User: The target is a bacterial DUF1801 domain-containing protein, and the binder is a 75-residue minibinder.

Target sequence: MTDNQKTDVDAFLRDTQLVSPENHALIIAIRDMFRKADASFGETIKYGGLVFMSGKDLVGGIFVYRKHLSIEFSVGAGFADPDGFLEGKGKHRRHLKIRTMADLEAKKVATYIAQTVPETGAP

Starting binder: GKEVLEKLKKKNIKTYKELLKEIKKIIKETKNKKLKKKLKDLYKRIKKLDEQGPNDPGVIKFYFDVFLKLVEKYQ

In silico complex, binder last:
């Protein structure tokens, strides 16, 4: 993570705190889930959201929309989704809509974030 | 002051370029050095978004709200 990328992330977080302390708290919680899943994820701002990088690959992100946060997964179409919580019609990308702290547990966000971490091919 | 903020709240901002235009007006008009500095920073970050891709209504709304909050705070 470069100094410019850290500065951009800090500015985004300050912006969210200014606009919506509730969304700021959600973003911090989700960011912590990504960090716990893989401490080596890079963080940067792209397309107006906080995105997580596995090397050069953008694996997920957090975007602030009018009525919800969106947690985006670049290859979410390949994720296990037994409860059908993932949304999206694209070829690869899927997302979760989050409005409250309670949604994080109710939509099992941590289990989707865990699927952004590369596997070594165990059956 | 408050009159500027209320006029801004009524604007229908649909593109990054429209948002940048409004921010630039306040940068030129304000005598508050802190507001000017923060708006110049915000301007640069939104300009980068315009260069990255098409207008995203949700992202535009978010940054319009940031703009309004800065004007409100430092007016």
């Amino acid at each position: 993570m470069t100094d410019n990328q850290k500065t951009d992330v800090d500015a985004f977080l300050r912006d969210t705190q200014l606009v919506s302390p509730e969304n700021h708290a959600l973003i911090i919680a989700i960011r912590d889930m990504f960090r716990k899943a893989d401490a080596s994820f890079g963080e940067t701002i792209k397309y107006g959201g906080l995105v997580f990088m596995s090397g050069k690959d953008l694996v997920g992100g957090i975007f602030v929309y009018r009525k919800h946060l969106s947690i985006e997964f670049s290859v979410g179409a390949g994720f296990a989704d037994p409860d059908g919580f993932l949304e999206g019609k694209g070829k690869h990308r899927r997302h979760l809509k989050i409005r409250t702290m309670a949604d994080l547990e109710a939509k099992k966000v941590a289990t989707y974030i865990a699927q952004t971490v590369p596997e070594t091919g165990a059956p | 002051g408050k009159e500027v903020l209320e006029k801004l709240k009524k604007k229908n901002i649909k593109t990054y370029k429209e948002l940048l235009k409004e921010i630039k007006k306040i940068i030129k008009e304000t005598k508050n050095k802190k507001l000017k500095k923060k708006l110049k920073d915000l301007y640069k970050r939104i300009k980068k978004l315009d260069e990255q891709g098409p207008n995203d209504p949700g992202v535009i709304k978010f940054y319009f709200d940031v703009f309004l909050k800065l004007v409100e705070k430092y007016q």

What does the site look like?

Model: It spans helical target residues D8, A11, F12, D15, T16, L18 and V19, strand residues I45, K46, F63, V64 and Y65, and loop residues Y47, G48, R66 and R93. The binder meets it with its third and fourth helices and the loop between them. All structures and binding effects here are computed, not measured.

User: Each variant is built on the template, the best design so far. Take L to I at position 49 and F to W at position 62. L49 rests on target Y47 and G48, and F62 on target F12, D15, T16, V19 and V64. Keep, cut, or indifferent?

Model: Keep; predicted binding improves, and this becomes the template. I49 holds the same partners, and W62 all but V19. Binder Y63 reaches target G48, while binder D65 trades target V19 for a salt bridge with R66. The broader ring and branched isoleucine may seat the helices better, though their contributions cannot be separated.

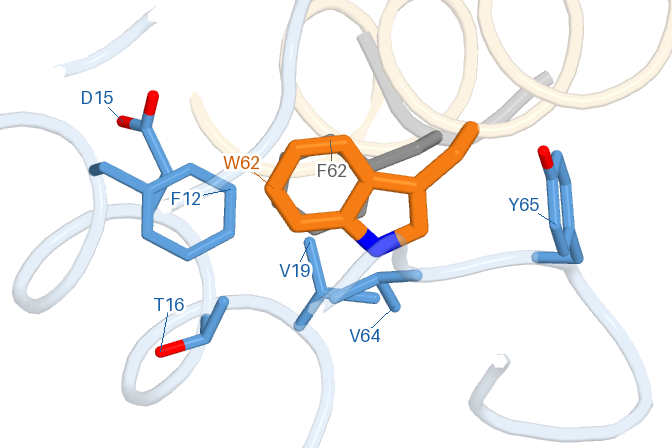
F to W at position 62 beside target F12, T16 and V64, with the old side chain gray, the new one orange and target residues blue. Only one of the repeated predictions is pictured each time, with dashes for its possible hydrogen bonds; the text counts only contacts that most of the models share.

User: Consider I to L at position 49 with Q to R at position 52. I49 lies against target Y47 and G48; Q52 touches target K46 and Y47 and hydrogen-bonds to the Y47 backbone. Does this raise, lower, or preserve binding?

Model: It lowers predicted binding sharply. Neither new residue holds a steady contact. Binder D41 pairs with target R14, but binder R45 also nears that positive charge. A long, charged arginine may fit poorly at position 52.

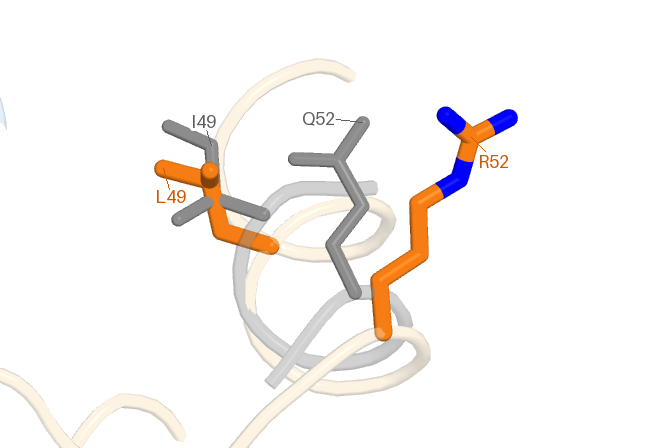
Q to R at position 52 and I to L at position 49, with the old binder laid onto the new pose and no target residue within drawing range.

User: State whether I to M at position 49 with D to Y at position 65 is favourable. I49 contacts target Y47 and G48, and D65 forms a salt bridge with target R66.

Model: Unfavourable, by prediction. M49 keeps only G48. The new tyrosine touches target V19 and R66 but cannot form the salt bridge. Those losses probably outweigh a new hydrogen bond from binder Y63 to the target G48 backbone.

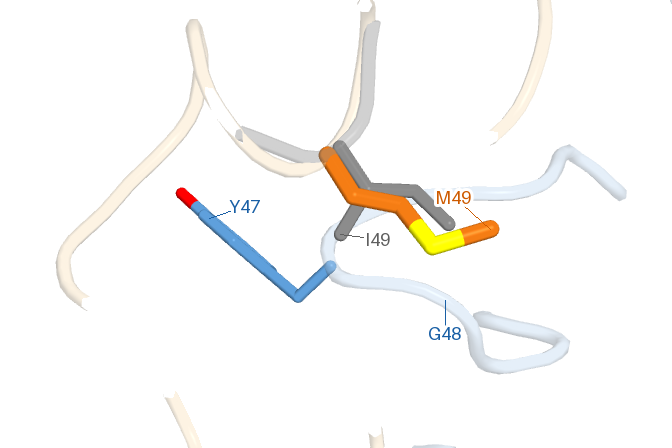
I to M at position 49, with target Y47 and G48.

User: How does I to W at position 49 with W to L at position 62 compare with the template? I49 sits on target Y47 and G48, and W62 covers target F12, D15, T16 and V64.

Model: Its predicted affinity falls far short. The binder shifts: W49 meets target I45 instead, L62 retains only F12, and binder Q52 loses target Y47. Position 49 likely lacks room for tryptophan, while leucine seems too small for the patch under position 62.

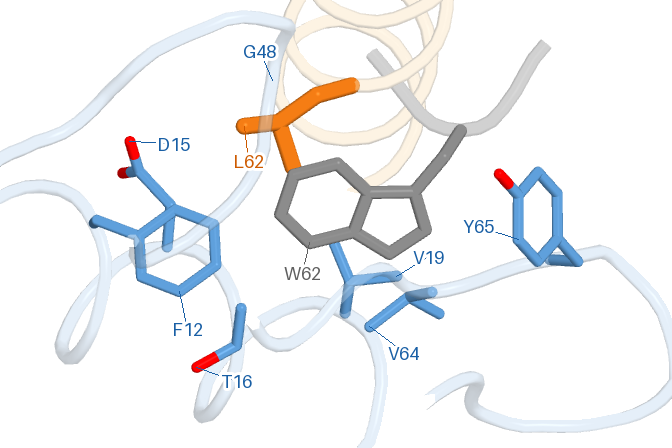
W to L at position 62, with target F12, D15, T16 and V64.

User: R45 touches target A11 and forms a salt bridge with D15; F64 only grazes target R66. With R to Y at position 45 and F to M at position 64, does the binder become less sticky?

Model: Yes, far less sticky in the prediction. No reliable binding arrangement emerges, so new contacts are unknown. Removing the charge that pairs with D15 is a plausible cause.

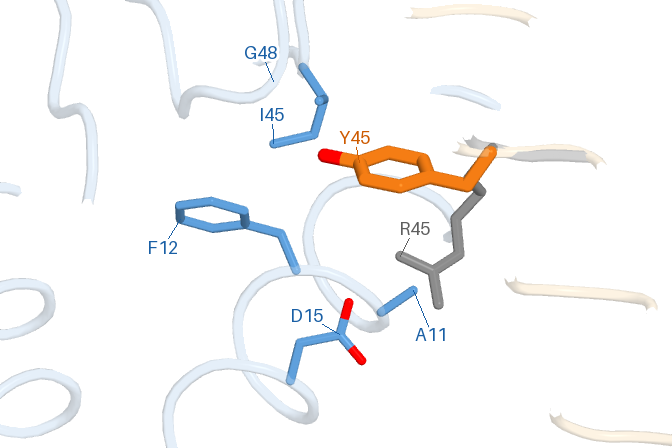
R to Y at position 45, laid onto the template's pose near target A11, F12 and D15.

User: Give me a call on I to L at position 49 with F to L at position 64. I49 meets target Y47 and G48, while F64 skims target R66.

Model: Cut; computed binding worsens. Both leucines keep those contacts, but binder Y63 loses target G48. Isoleucine's shape may help position that neighbouring ring, although the replacement at 64 could also contribute.

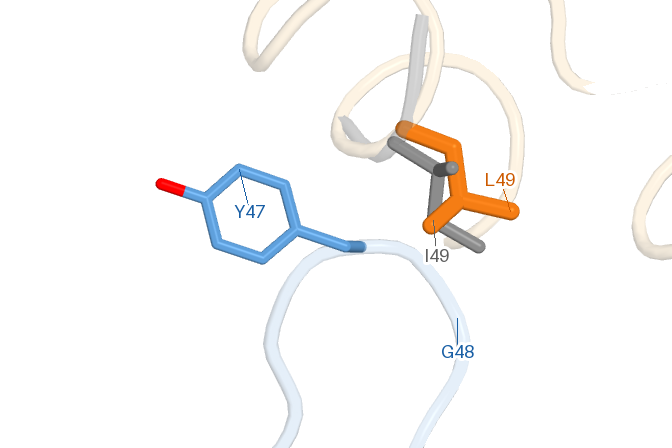
I to L at position 49, with target Y47 and G48.

User: Consider G to V at position 58 and K to R at position 69. G58 hardly reaches target V64 and Y65, and K69 lies on target L18 and V19. What happens to binding?

Model: It is predicted to drop steeply. V58 meets target Y65, and R69 hydrogen-bonds to the L18 backbone but leaves V19. Binder K61 and D65 lose target R66, and binder Y63 loses target G48. Added bulk at 58 may lever the fourth helix away.

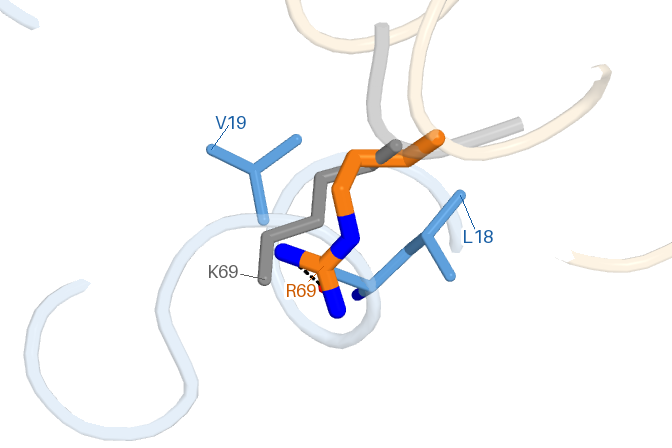
K to R at position 69, with target L18 and V19.

User: Is R to K at position 45 with K to D at position 61 favourable or unfavourable? R45 engages target A11 and D15, and K61 rests against target R66.

Model: The prediction is unfavourable. K45 keeps the D15 salt bridge but loses A11, and D61 adds a salt bridge to R66. Charge pairing alone does not explain this; arginine's broader contact may matter.

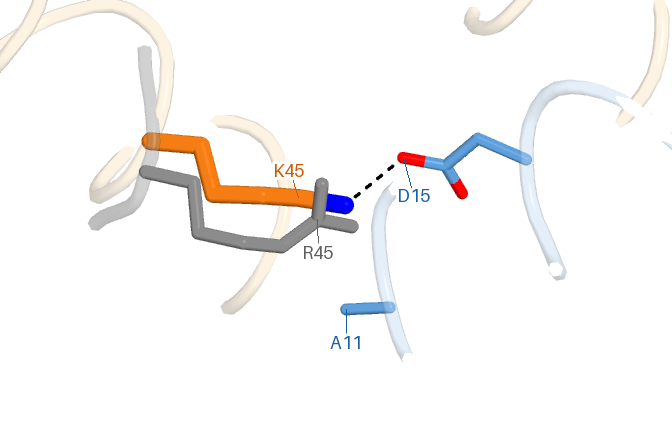
R to K at position 45, with target A11 and D15.

User: L42 only brushes target D15, as F64 does target R66. How does L to P at position 42 with F to V at position 64 compare?

Model: It closely matches the template's predicted affinity, and the template stays. P42 has no steady contact, and V64 still grazes R66. Both positions seem peripheral, though proline generally strains a helix.

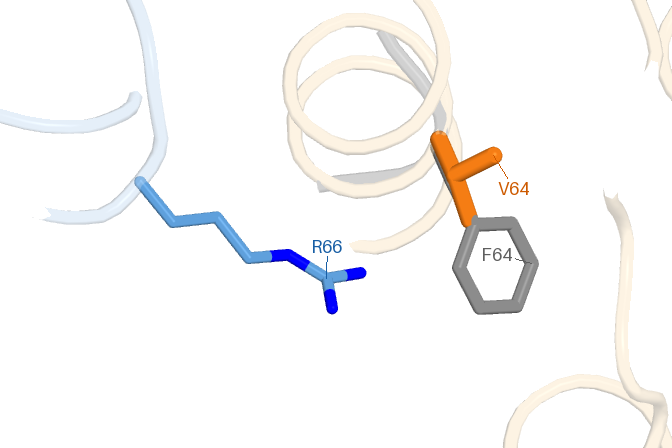
F to V at position 64, with target R66.

User: D41 scarcely touches target A11, and Y63 sits on target G48. Do D to N at position 41 and Y to F at position 63 make the binder less sticky?

Model: Yes, it is modelled as less sticky. The contacts are unchanged and offer no explanation. The missing hydroxyl or the missing negative charge could be responsible.

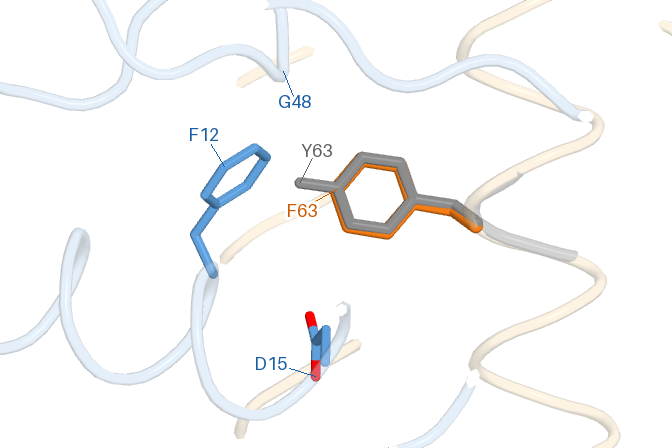
Y to F at position 63, with target F12, D15 and G48.

User: Keep, cut, or indifferent on L to F at position 42 with V to P at position 59? L42 skims target D15, and V59 lightly touches target Y47, G48, F63 and Y65.

Model: Indifferent; predicted binding is flat, so neither carries forward. F42 remains marginal. P59 and binder D56 settle against target Y65, and binder Y63 hydrogen-bonds to the target G48 backbone. Proline is probably tolerated because it is compact and near the helix's start.

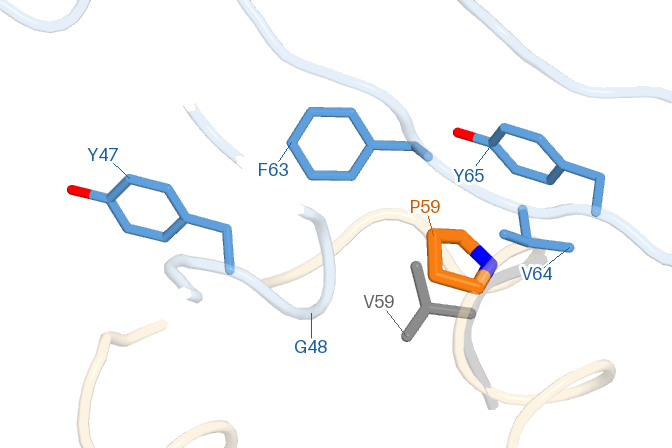
V to P at position 59, with target Y47, F63 and Y65.

User: Consider I to T at position 49 and V to Y at position 66. I49 contacts target Y47 and G48, and V66 contacts target D15 and V19. Is binding raised, lowered, or preserved?

Model: Greatly lowered, in the prediction, with no dependable placement on the target. Threonine retains the branching but offers less nonpolar surface, and tyrosine may crowd the target helix. Either could be the cause.

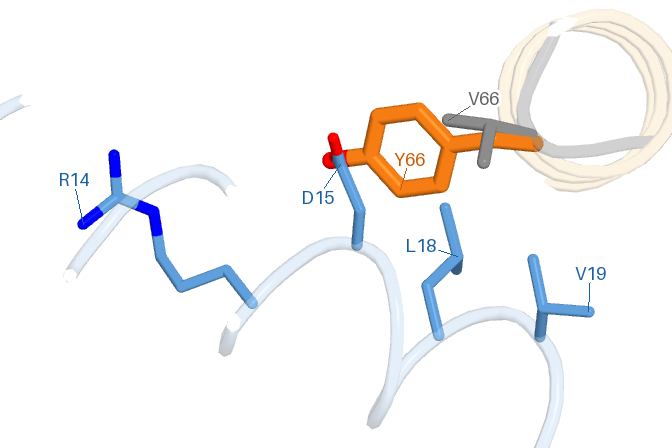
V to Y at position 66, laid onto the template's pose near target D15, L18 and V19.

User: State whether D to Y at position 56 with V to W at position 59 is favourable. D56 just reaches target Y65, and V59 brushes target Y47, G48, F63 and Y65.

Model: It is predicted to be strongly unfavourable. Y56 grazes target Y65 and R93. W59 presses on target Y47, F63 and Y65 and hydrogen-bonds to Y65, while binder Y63 bonds to the target G48 backbone. These gains do not explain the decline; tryptophan may be too large here.

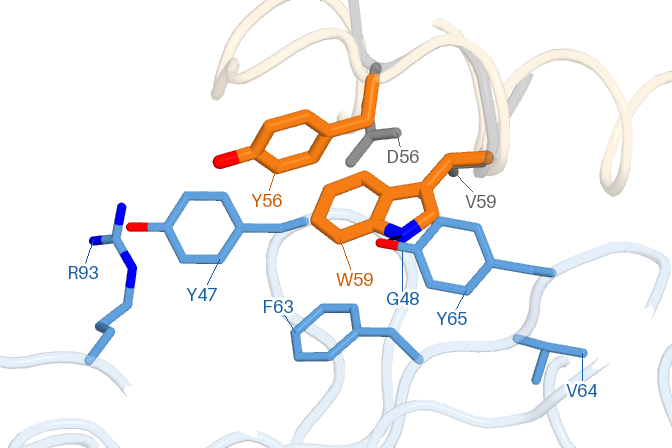
V to W at position 59 and D to Y at position 56, with target Y47, F63, Y65 and R93.

User: P54 has no lasting target contact, and Y63 rests on target G48. How does P to K at position 54 with Y to W at position 63 compare?

Model: It outperforms the template in predicted affinity and takes its place. W63 spans target F12 and G48 and hydrogen-bonds to the G48 backbone. K54 lies on target Y47, despite nearby positive R93. Binder I49 gains target I45, and binder D56 packs against and hydrogen-bonds to target Y65. Tryptophan plausibly helps by combining a broad ring with a hydrogen-bond donor.

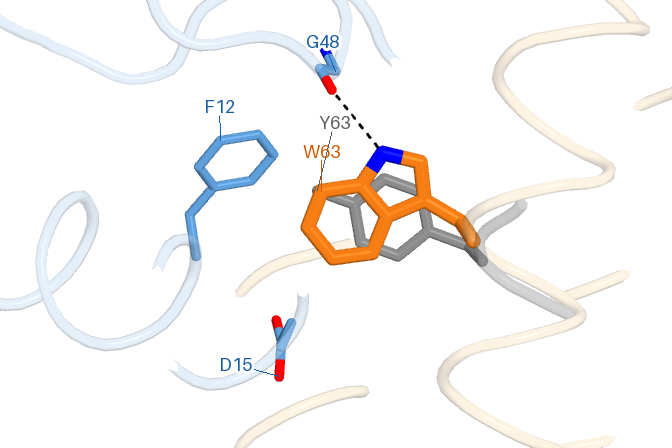
Y to W at position 63, with target F12, D15 and G48.

User: R45 and D65 form salt bridges with target D15 and R66, respectively. Do R to Q at position 45 and D to K at position 65 reduce stickiness?

Model: Yes, predicted stickiness falls greatly. Q45 merely brushes target A11 and F12, and K65 turns to target V19. Both salt bridges vanish, which likely explains the loss, and lysine may also be repelled by R66.

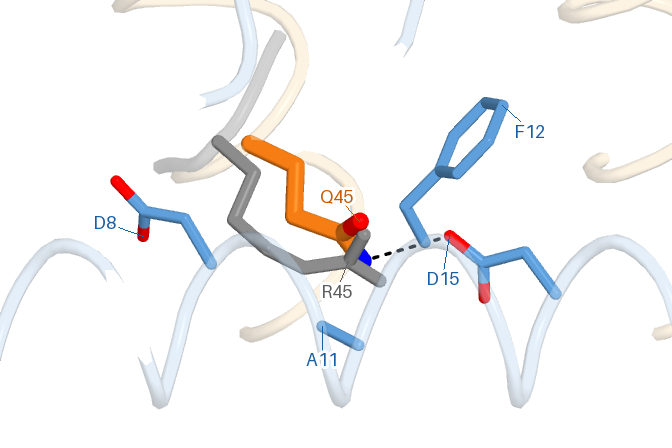
R to Q at position 45, with target D8, A11, F12 and D15.

User: Give me a call on K to R at position 48 with D to N at position 56. K48 pairs with target D8, and D56 hydrogen-bonds to target Y65.

Model: Indifferent; computed binding is level, and the template stands. R48 keeps the salt bridge, N56 keeps the hydrogen bond, and binder R45 also touches target D8. The replacements apparently do the same jobs.

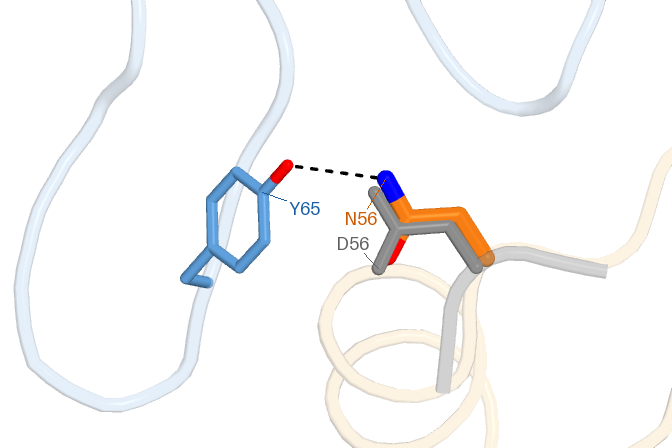
D to N at position 56, with target Y65.

User: Consider Q to S at position 52 and K to A at position 54. Q52 touches target K46 and bonds to the Y47 backbone; K54 rests on target Y47 near R93. What does binding do?

Model: It is expected to hold steady, leaving the template unchanged. Both smaller residues still touch Y47. The hydrogen bond, the K46 contact and binder I49's contact with target I45 disappear. They may be dispensable, or relief from R93 repulsion may offset them.

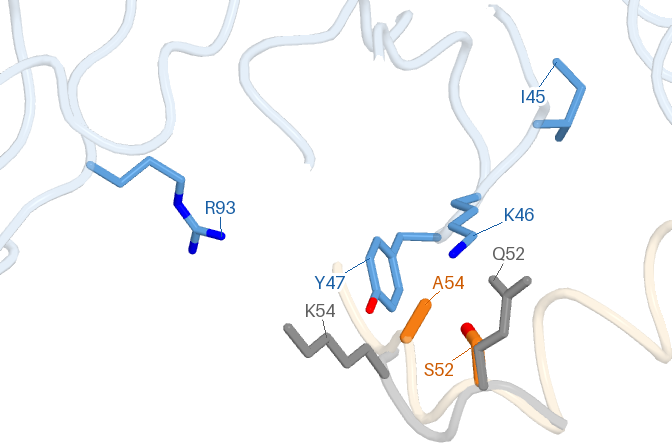
Q to S at position 52 and K to A at position 54, with target K46, Y47 and R93.

User: Is D to Y at position 56 with K to L at position 61 favourable? D56 hydrogen-bonds to target Y65, and K61 leans on target R66.

Model: It looks neutral in the prediction, so neither is adopted. Y56 moves to target Y47, and L61 still touches R66. This hints that W59 drove the earlier decline involving Y56, although the template differed.

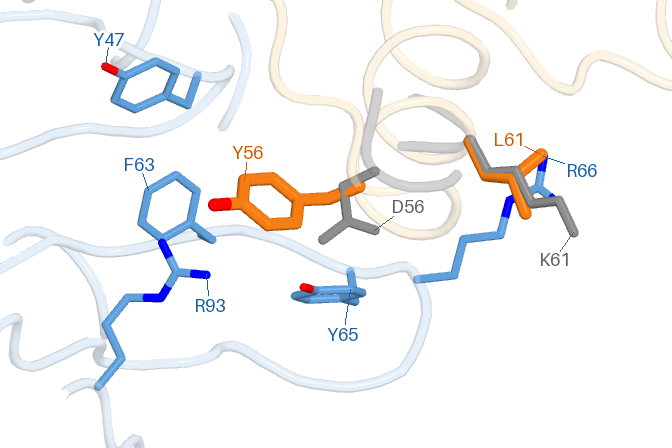
D to Y at position 56 and K to L at position 61, with target Y47, Y65 and R66.

User: Which design is best overall?

Model: The one carrying L to I at position 49, P to K at position 54, F to W at position 62 and Y to W at position 63. Its predicted binding is far better than the starting binder's, with a confidently modelled interface.

Final binder: GKEVLEKLKKKNIKTYKELLKEIKKIIKETKNKKLKKKLKDLYKRIKKIDEQGKNDPGVIKWWFDVFLKLVEKYQ

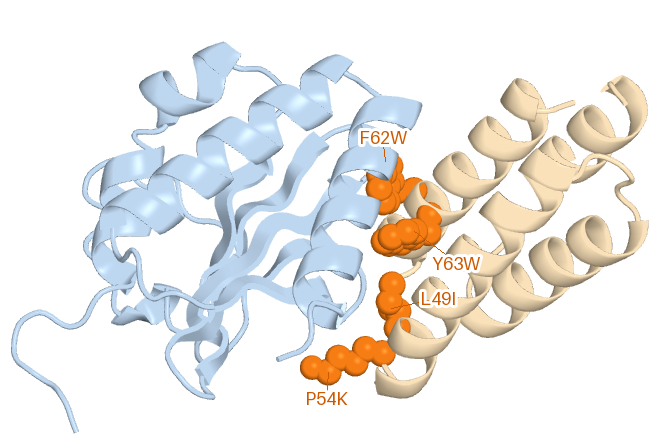
The final complex, with the target pale blue, the binder pale orange and side chains that differ from the start as orange spheres.

User: What does this target want from a binder?

Model: The predictions favor a nonpolar centre flanked by complementary charges, though paired replacements leave individual credit uncertain. The centre uses tryptophan at 62 over target F12, T16, V19 and V64, tryptophan at 63 between target F12 and G48, and isoleucine at 49 against target I45, Y47 and G48. Binder V66, K69 and L70 extend the contact toward target L18 and V19.

Around that centre, the predictions favor arginine at 45 for target D15, a positive residue at 48 for target D8, and aspartate at 65 for target R66. Positions 42, 54, 56 and 64 appear more forgiving, and 52 accepts serine. The things to avoid appear to be removing the charges at 45 and 65, replacing I49, shrinking W62, placing arginine at 52, and adding bulk at 58, 59 or 66.